Residue-by-residue optimization of a minibinder against a bacterial response regulator domain

The target is a response regulatory domain-containing protein from Bacteria, and the sequence used here may be one domain of a longer protein. Domains of this family commonly act as phosphorylation-controlled switches in bacterial signalling. No molecule in this section has been made or assayed: the structures and the effects on binding alike are computed, and whether any of the designs really binds is unknown.

Target sequence: MPGGRLVSGGGAGGAGGAGGGGAGTAHPAATVLVVDDEAPLRRVLERALTREGFRVLSAASAEAAYELLGTEQPDAILLDIHLPTMSGLSLYLAVLARWPALTGRIAIVTGDAEAEEVSAWLARNPCPLIRKPFDLRQITAWIASVLRWRGEQAGNG

The site combines several helical surfaces with neighbouring loops. Its centre is largely nonpolar, with Y66, L91, L93, A94 and A97 on helices and M86 on a loop. Acidic residues E63 and E67 lie on one side. R98 adds positive charge, and a further edge is formed by W121, R124 and the loop residue N125.

The binder is a minibinder of 85 residues, which meets this site mainly through its second and third helices and the loops beside them. In the starting model, L26, M29 and M30 cover the region around Y66, F34 and F38 lie along the central helices, and D45 and I48 reach R124. E24, in a loop, sits near the like-charged E63. Each step below applies one or more substitutions to the incumbent, the best-ranked design so far.

Starting binder sequence: PSLEELKEIIIERSKEYIEQIQKEGLYKMMDREFRIAFLKKIVEDFIIQEAAELAGPKFGGDKKKFKEYVKEIFEKMKKVIERVA

1. In silico, F34Y should raise affinity for the target, and the variant becomes the incumbent. Position 34 is on the binder's helix 3. The original phenylalanine rests against target residues A97 and R98, whereas the tyrosine keeps only the contact with R98. The gain therefore does not come from a wider contact. A plausible inference is that tyrosine, which adds a polar hydroxyl to the same aromatic ring, is better suited to a place beside a charged arginine.

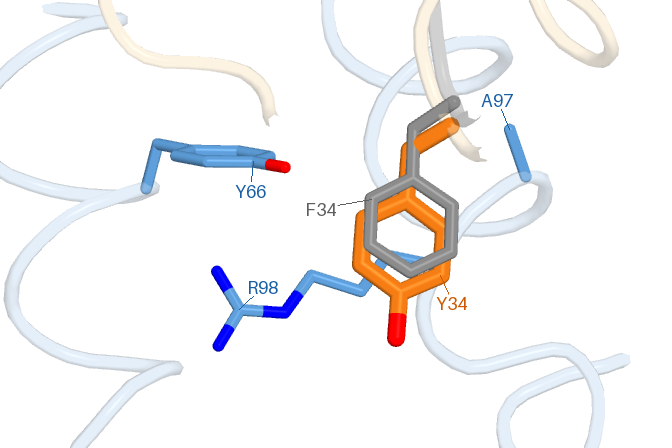
Close-up of F34Y with target residues Y66, A97 and R98; the old side chain is gray, the new one orange and the target's residues blue. Only one of the repeated predictions is pictured each time, with dashes for its possible hydrogen bonds; the text follows the consensus of the predictions, so the two can differ.

2. Introducing Q49D/K67E is predicted to raise binding to the target, and both substitutions are carried forward. Q49, on helix 3 of the binder, has no lasting contact with the target, while D49 forms a salt bridge with the target's R124. Residue 67, on helix 4, does not touch the target in either form. The new pairing of opposite charges is the likelier source of the gain, but the two substitutions arrive together and K67E cannot be excluded as a contributor.

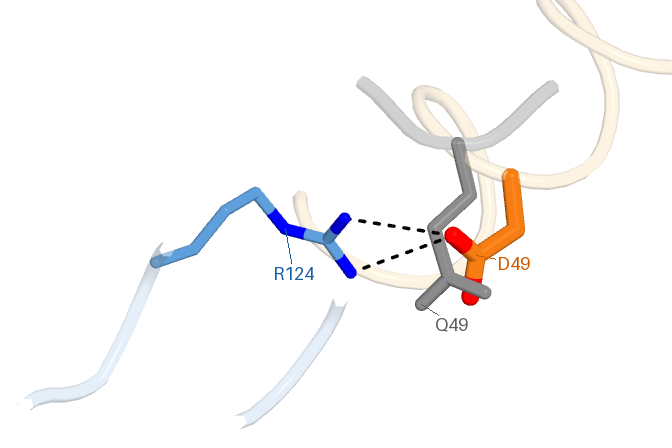
Close-up of Q49D with target residue R124.

3. Taken on its own, K41Y appears to disfavor binding in the model, and the incumbent is retained. K41 lies on helix 3 of the binder, where its side chain rests against L93 of the target and also hydrogen-bonds to N125. The tyrosine keeps the contact with L93 and adds one with A97, which the binder's A37 now touches as well. The hydrogen bond to N125 disappears. Its loss probably outweighs the added nonpolar contact.

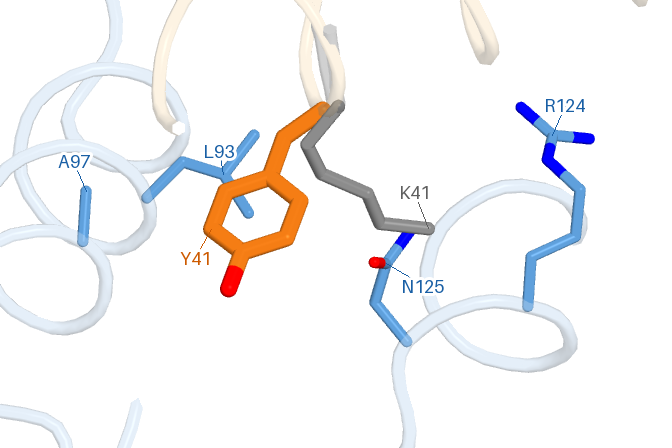
Close-up of K41Y with target residues L93, A97, R124 and N125.

4. The K40Q mutant should bind the target just as the incumbent does, according to the prediction, and it is not carried forward. Residue 40 is on helix 3 of the binder, but neither the lysine nor the glutamine holds a steady contact with the target. The substitution removes a positive charge from the binder. With no partner on the target at this position, the change presumably has little to act on.

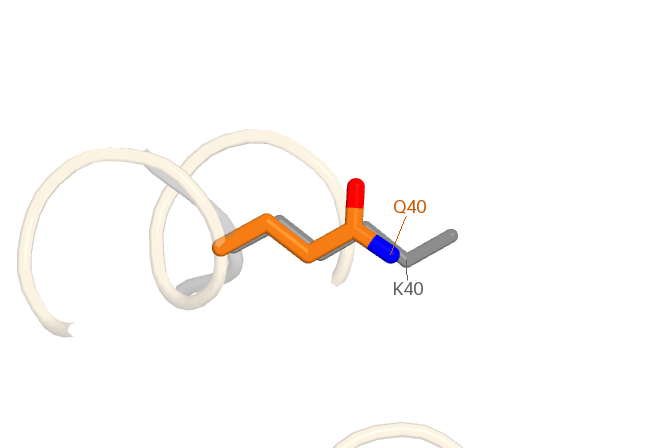
Close-up of K40Q, where no target residue is close enough to be drawn.

5. In silico, L26E/A37S should lower affinity for the target by a large margin, so the incumbent stands. L26, on the binder's helix 2, is surrounded by Y66, M86, L91 and A94 of the target, while A37, on helix 3, makes only marginal contact with A97. For the double variant the model gives no reliable placement, so no new contacts can be described. Putting a charged glutamate in place of leucine in such a nonpolar setting is a likely cause, although the contribution of A37S is not separated.

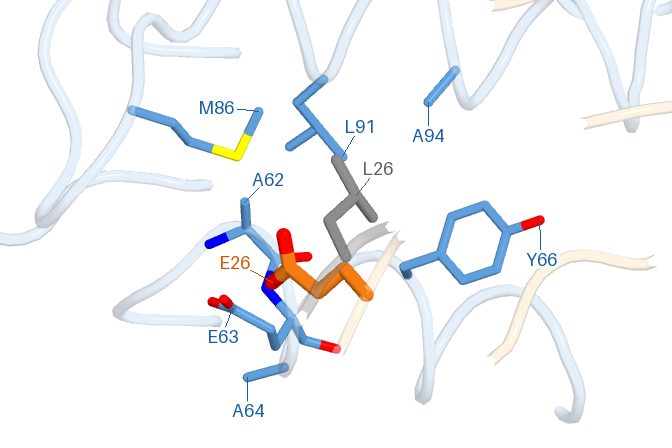
Close-up of L26E, with the variant laid onto the earlier design's pose, and target residues A62, E63, A64, Y66, M86, L91 and A94.

6. Introducing M29W/I48Y is predicted to lower binding to the target severely, and neither substitution is kept. M29, on helix 2 of the binder, lies against E63, Y66 and E67 of the target. I48, on helix 3, lies against R124 at another part of the interface. The variant's binding arrangement cannot be modelled dependably, which leaves the fate of both contacts open. The bulk of tryptophan may be hard to fit where methionine sat, but this step alone does not show which substitution is responsible.

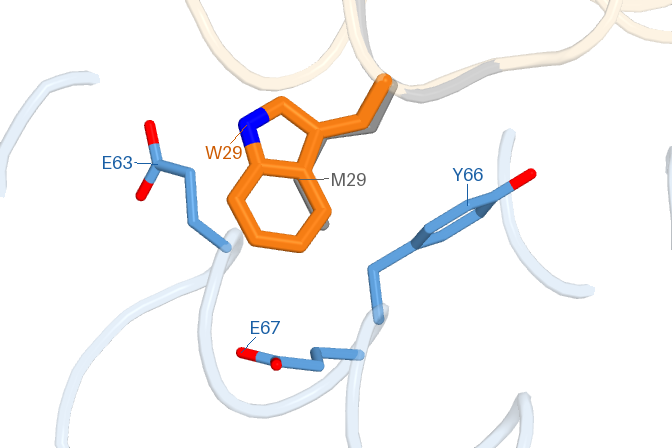
Close-up of M29W with target residues E63, Y66 and E67.

7. Taken on its own, F38Q appears to disfavor binding strongly in the prediction, and the incumbent remains in place. F38 is on the binder's helix 3 and rests against S90, L93 and A94 of the target. With glutamine there, the computed complex no longer settles into a trustworthy arrangement. The substitution exchanges a large aromatic side chain for a polar one. Since L93 and A94 are nonpolar, the loss of that hydrophobic surface is the probable reason.

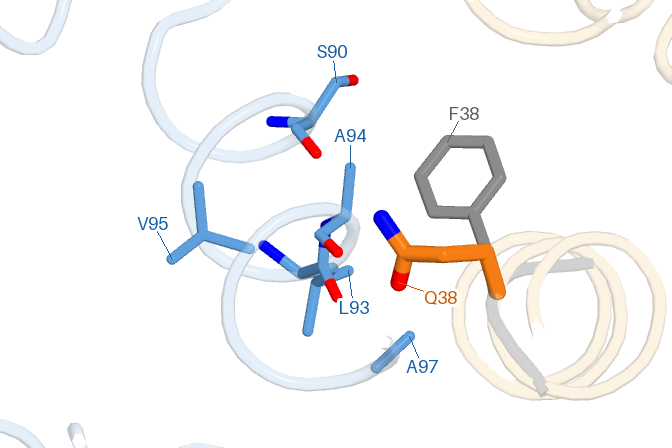
Close-up of F38Q, with the variant laid onto the earlier design's pose, and target residues S90, L93, A94, V95 and A97.

8. The E24K/A37R mutant should bind the target more avidly than the incumbent, by prediction, and it replaces it. E24, in a loop of the binder, makes only slight contact with T85 of the target. K24 hydrogen-bonds through its side chain to the backbone of T85 and lies against M86. On helix 3, A37 grazes the target's A97, while R37 rests on that residue and hydrogen-bonds to its backbone. These gains come with losses: K41 gives up its hydrogen bond to N125, and D45 its contact with W121. The longer, polar side chains probably pay for this through their new hydrogen bonds, but their separate shares are unknown.

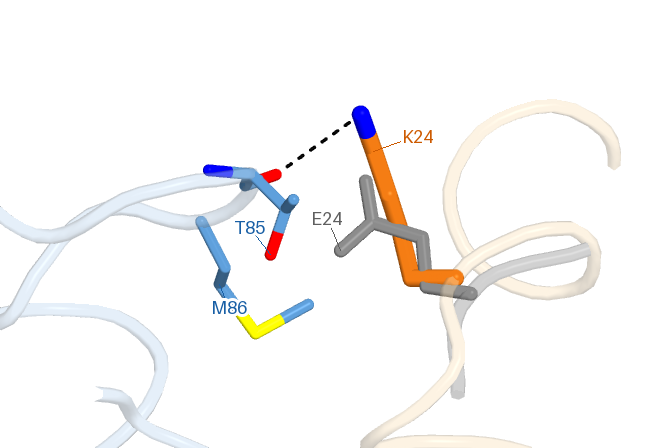
Close-up of E24K with target residues T85 and M86.

9. In silico, M30H/R37V should lower affinity for the target greatly, and the incumbent is unchanged. M30, in a loop of the binder, lies against Y66 and A94 of the target. R37, on helix 3, contacts A97 and hydrogen-bonds to its backbone. The model offers no dependable placement for the double variant. Valine cannot make the side-chain hydrogen bond that arginine makes, and histidine is more polar than the methionine it replaces. Either change could contribute, and the step does not tell them apart.

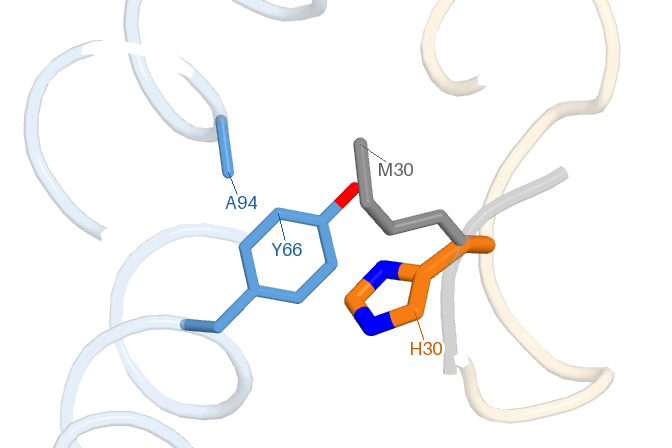
Close-up of M30H, with the variant laid onto the earlier design's pose, and target residues Y66 and A94.

10. Introducing K41Y is predicted to leave binding to the target essentially intact, and the incumbent is kept. This is the substitution of step 3, now in a different background. K41 no longer hydrogen-bonds to N125 and only rests against L93, so the tyrosine has less to give up. It touches both L93 and A97, while L26 loses its contact with A94 and F38 its contact with S90. The absence of the hydrogen bond beforehand may explain why the cost seen in step 3 does not recur.

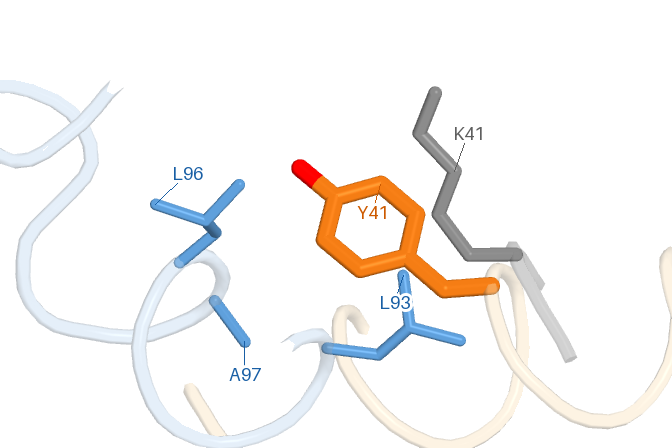
Close-up of K41Y with target residues L93, L96 and A97.

11. Taken together, Y34H/F38Y appears to disfavor binding by a wide margin in the model, and the incumbent stays. At position 34, on helix 3, the change looks favorable: Y34 touches only R98, whereas H34 contacts Y66, A97 and R98 and hydrogen-bonds to Y66 and to the backbone of A94. At position 38, on the same helix, tyrosine keeps L93 and A94 but loses S90. Nearby, L26 no longer reaches A94, and M30 gives up both Y66 and A94. The erosion of these nonpolar contacts may outweigh the new hydrogen bonds, although neither substitution is isolated.

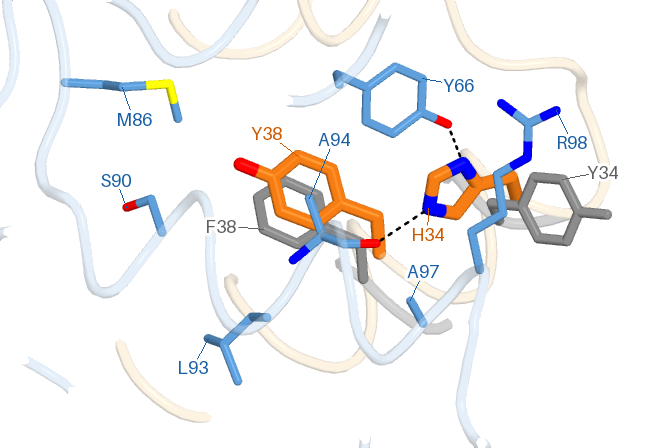
Close-up of F38Y and Y34H with target residues Y66, M86, S90, L93, A94, A97 and R98.

12. The D45I mutant should bind the target about as well as the incumbent does, in the prediction, and is not adopted. D45, on the binder's helix 3, forms a salt bridge with R124 of the target and a hydrogen bond to N125. I45 makes neither, but lies against W121 and N125, and I42 gains a contact with L93. The polar and nonpolar contributions appear roughly to balance, which suggests that this edge of the target accepts more than one kind of side chain.

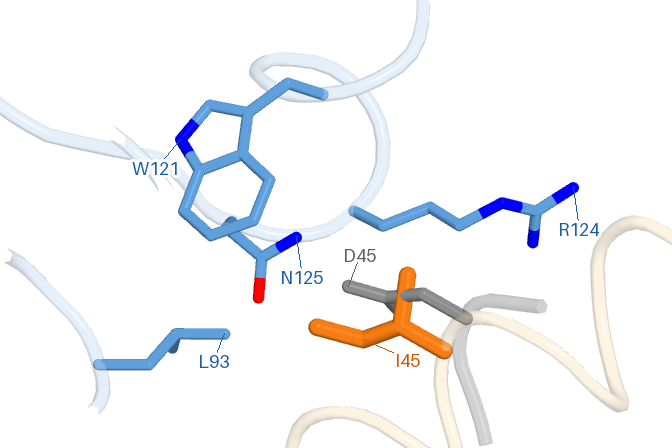
Close-up of D45I with target residues L93, W121, R124 and N125.

13. In silico, D45N/I48Y should raise affinity for the target, and the variant becomes the incumbent. Both positions are on helix 3 of the binder. D45 has a salt bridge with R124 and a hydrogen bond to N125. N45 hydrogen-bonds to both residues and also rests against W121. Y48 lies against R124, as I48 did, and I42 again gains L93. Asparagine is polar enough to hydrogen-bond without a charge, which probably helps it serve this mixed edge, but the share due to I48Y remains open.

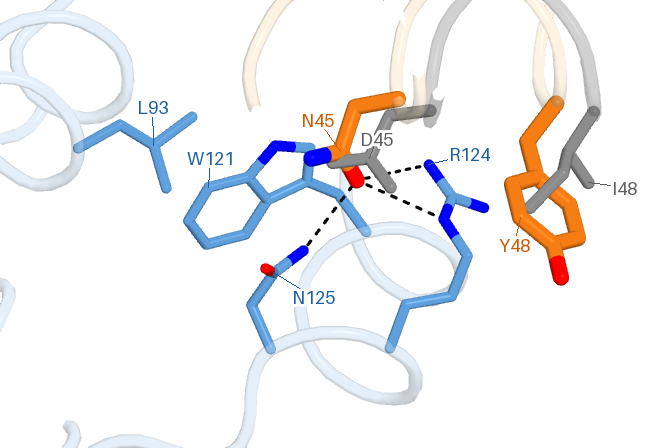
Close-up of D45N and I48Y with target residues L93, W121, R124 and N125.

14. Introducing F38Y/Y48I is predicted to lower binding to the target drastically, and the incumbent is retained. F38 rests against S90, L93 and A94, and Y48 against R124. In the variant, neither Y38 nor I48 keeps a steady contact with the target, and the binder shifts as a whole. K24 loses M86, M30 loses Y66 and I42 loses S90. With so broad a displacement, the contacts describe the failure more than they explain it, and the two substitutions cannot be judged separately here.

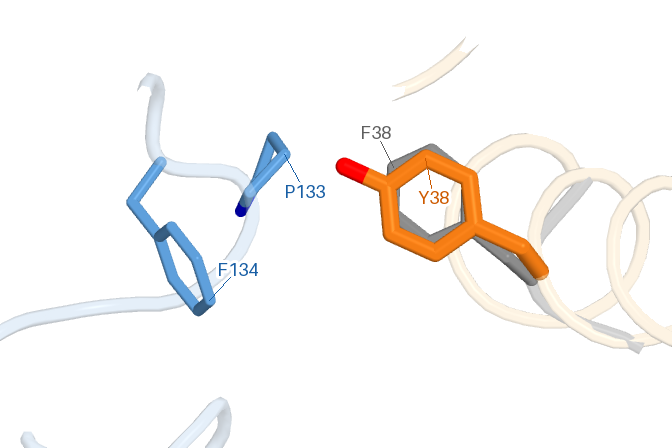
Close-up of F38Y, with the old binder laid onto the new pose, and target residues P133 and F134.

15. Taken on its own, F38Y appears to disfavor binding strongly in the model, and the incumbent is unchanged. This step isolates a substitution that earlier came only in company. Y38 still lies against L93 and A94 but loses S90, and the binder again shifts on the target. An aromatic ring is therefore not enough at this position. The added hydroxyl is probably unwelcome in largely nonpolar surroundings, though the modest change in direct contacts does not fully account for so large an effect.

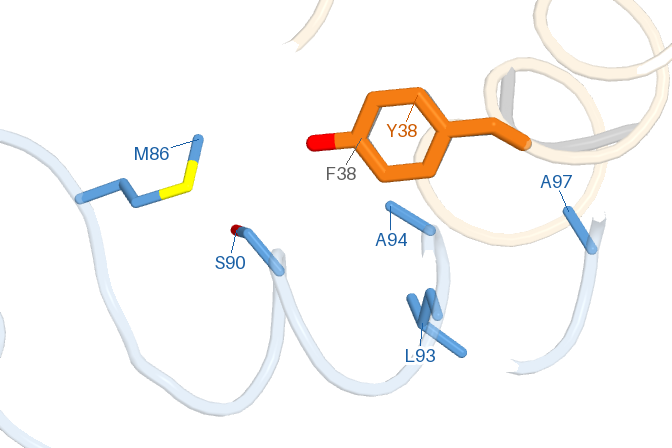
Close-up of F38Y with target residues M86, S90, L93, A94 and A97.

16. The K24H/M29K mutant should bind the target far less avidly than the incumbent, by prediction, and is set aside. In the loop, H24 touches E63, T85 and M86 and hydrogen-bonds to E63 and T85, so its contacts are no poorer than those of K24. On helix 2, K29 gains a salt bridge with E67 but loses the contacts of M29 with E63 and Y66. L26 also gives up L91 and A94, and F38 gives up S90, while N45 gains a hydrogen bond to W121. The lost nonpolar cover probably matters more than the added polar contacts, but the pair is not resolved.

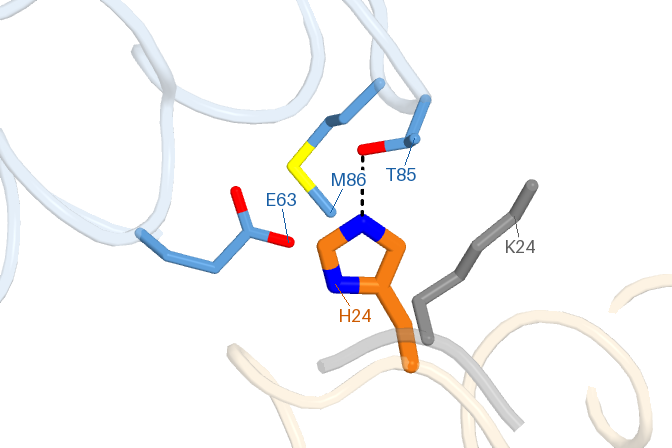
Close-up of K24H with target residues E63, T85 and M86.

The overall best is thus the design reached at step 13, which carries F34Y, Q49D, K67E, E24K, A37R, D45N and I48Y. It is predicted to bind far better than the starting design, and its modelled interface is a confident one.

Final binder sequence: PSLEELKEIIIERSKEYIEQIQKKGLYKMMDREYRIRFLKKIVENFIYDEAAELAGPKFGGDKKKFEEYVKEIFEKMKKVIERVA

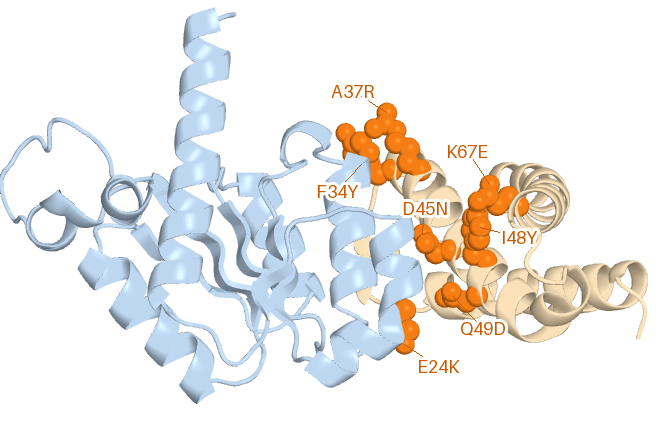
The whole final complex, with the target pale blue, the binder pale orange and the side chains that differ from the start shown as orange spheres.

What this target wants from a binder, as far as the predictions go, is a nonpolar core with polar contacts around it. Position 38 is the most clearly defined: phenylalanine is favored against S90, L93 and A94, and both glutamine and tyrosine are strongly disfavored when tried alone. Leucine at 26 and methionine at 29 and 30 are also favored around Y66. Every variant that replaces one of them fares far worse, but always alongside a second substitution, so the evidence is suggestive. I42 supports the same core through S90 and L93, although it is never varied.

At the edges, the predictions favor side chains matched to their partners. Tyrosine suits position 34 beside R98, and aspartate at 49 can pair with R124. Lysine at 24 and arginine at 37 can hydrogen-bond to the backbone of T85 and A97, and asparagine at 45 can serve W121, R124 and N125 together. Tyrosine at 48 is part of the best design, but its own effect is not isolated. Position 41 is more permissive, provided that no hydrogen bond to N125 is sacrificed. What the predictions advise against is placing charge or added polarity in the nonpolar core, even when new hydrogen bonds or a salt bridge seem to offer compensation.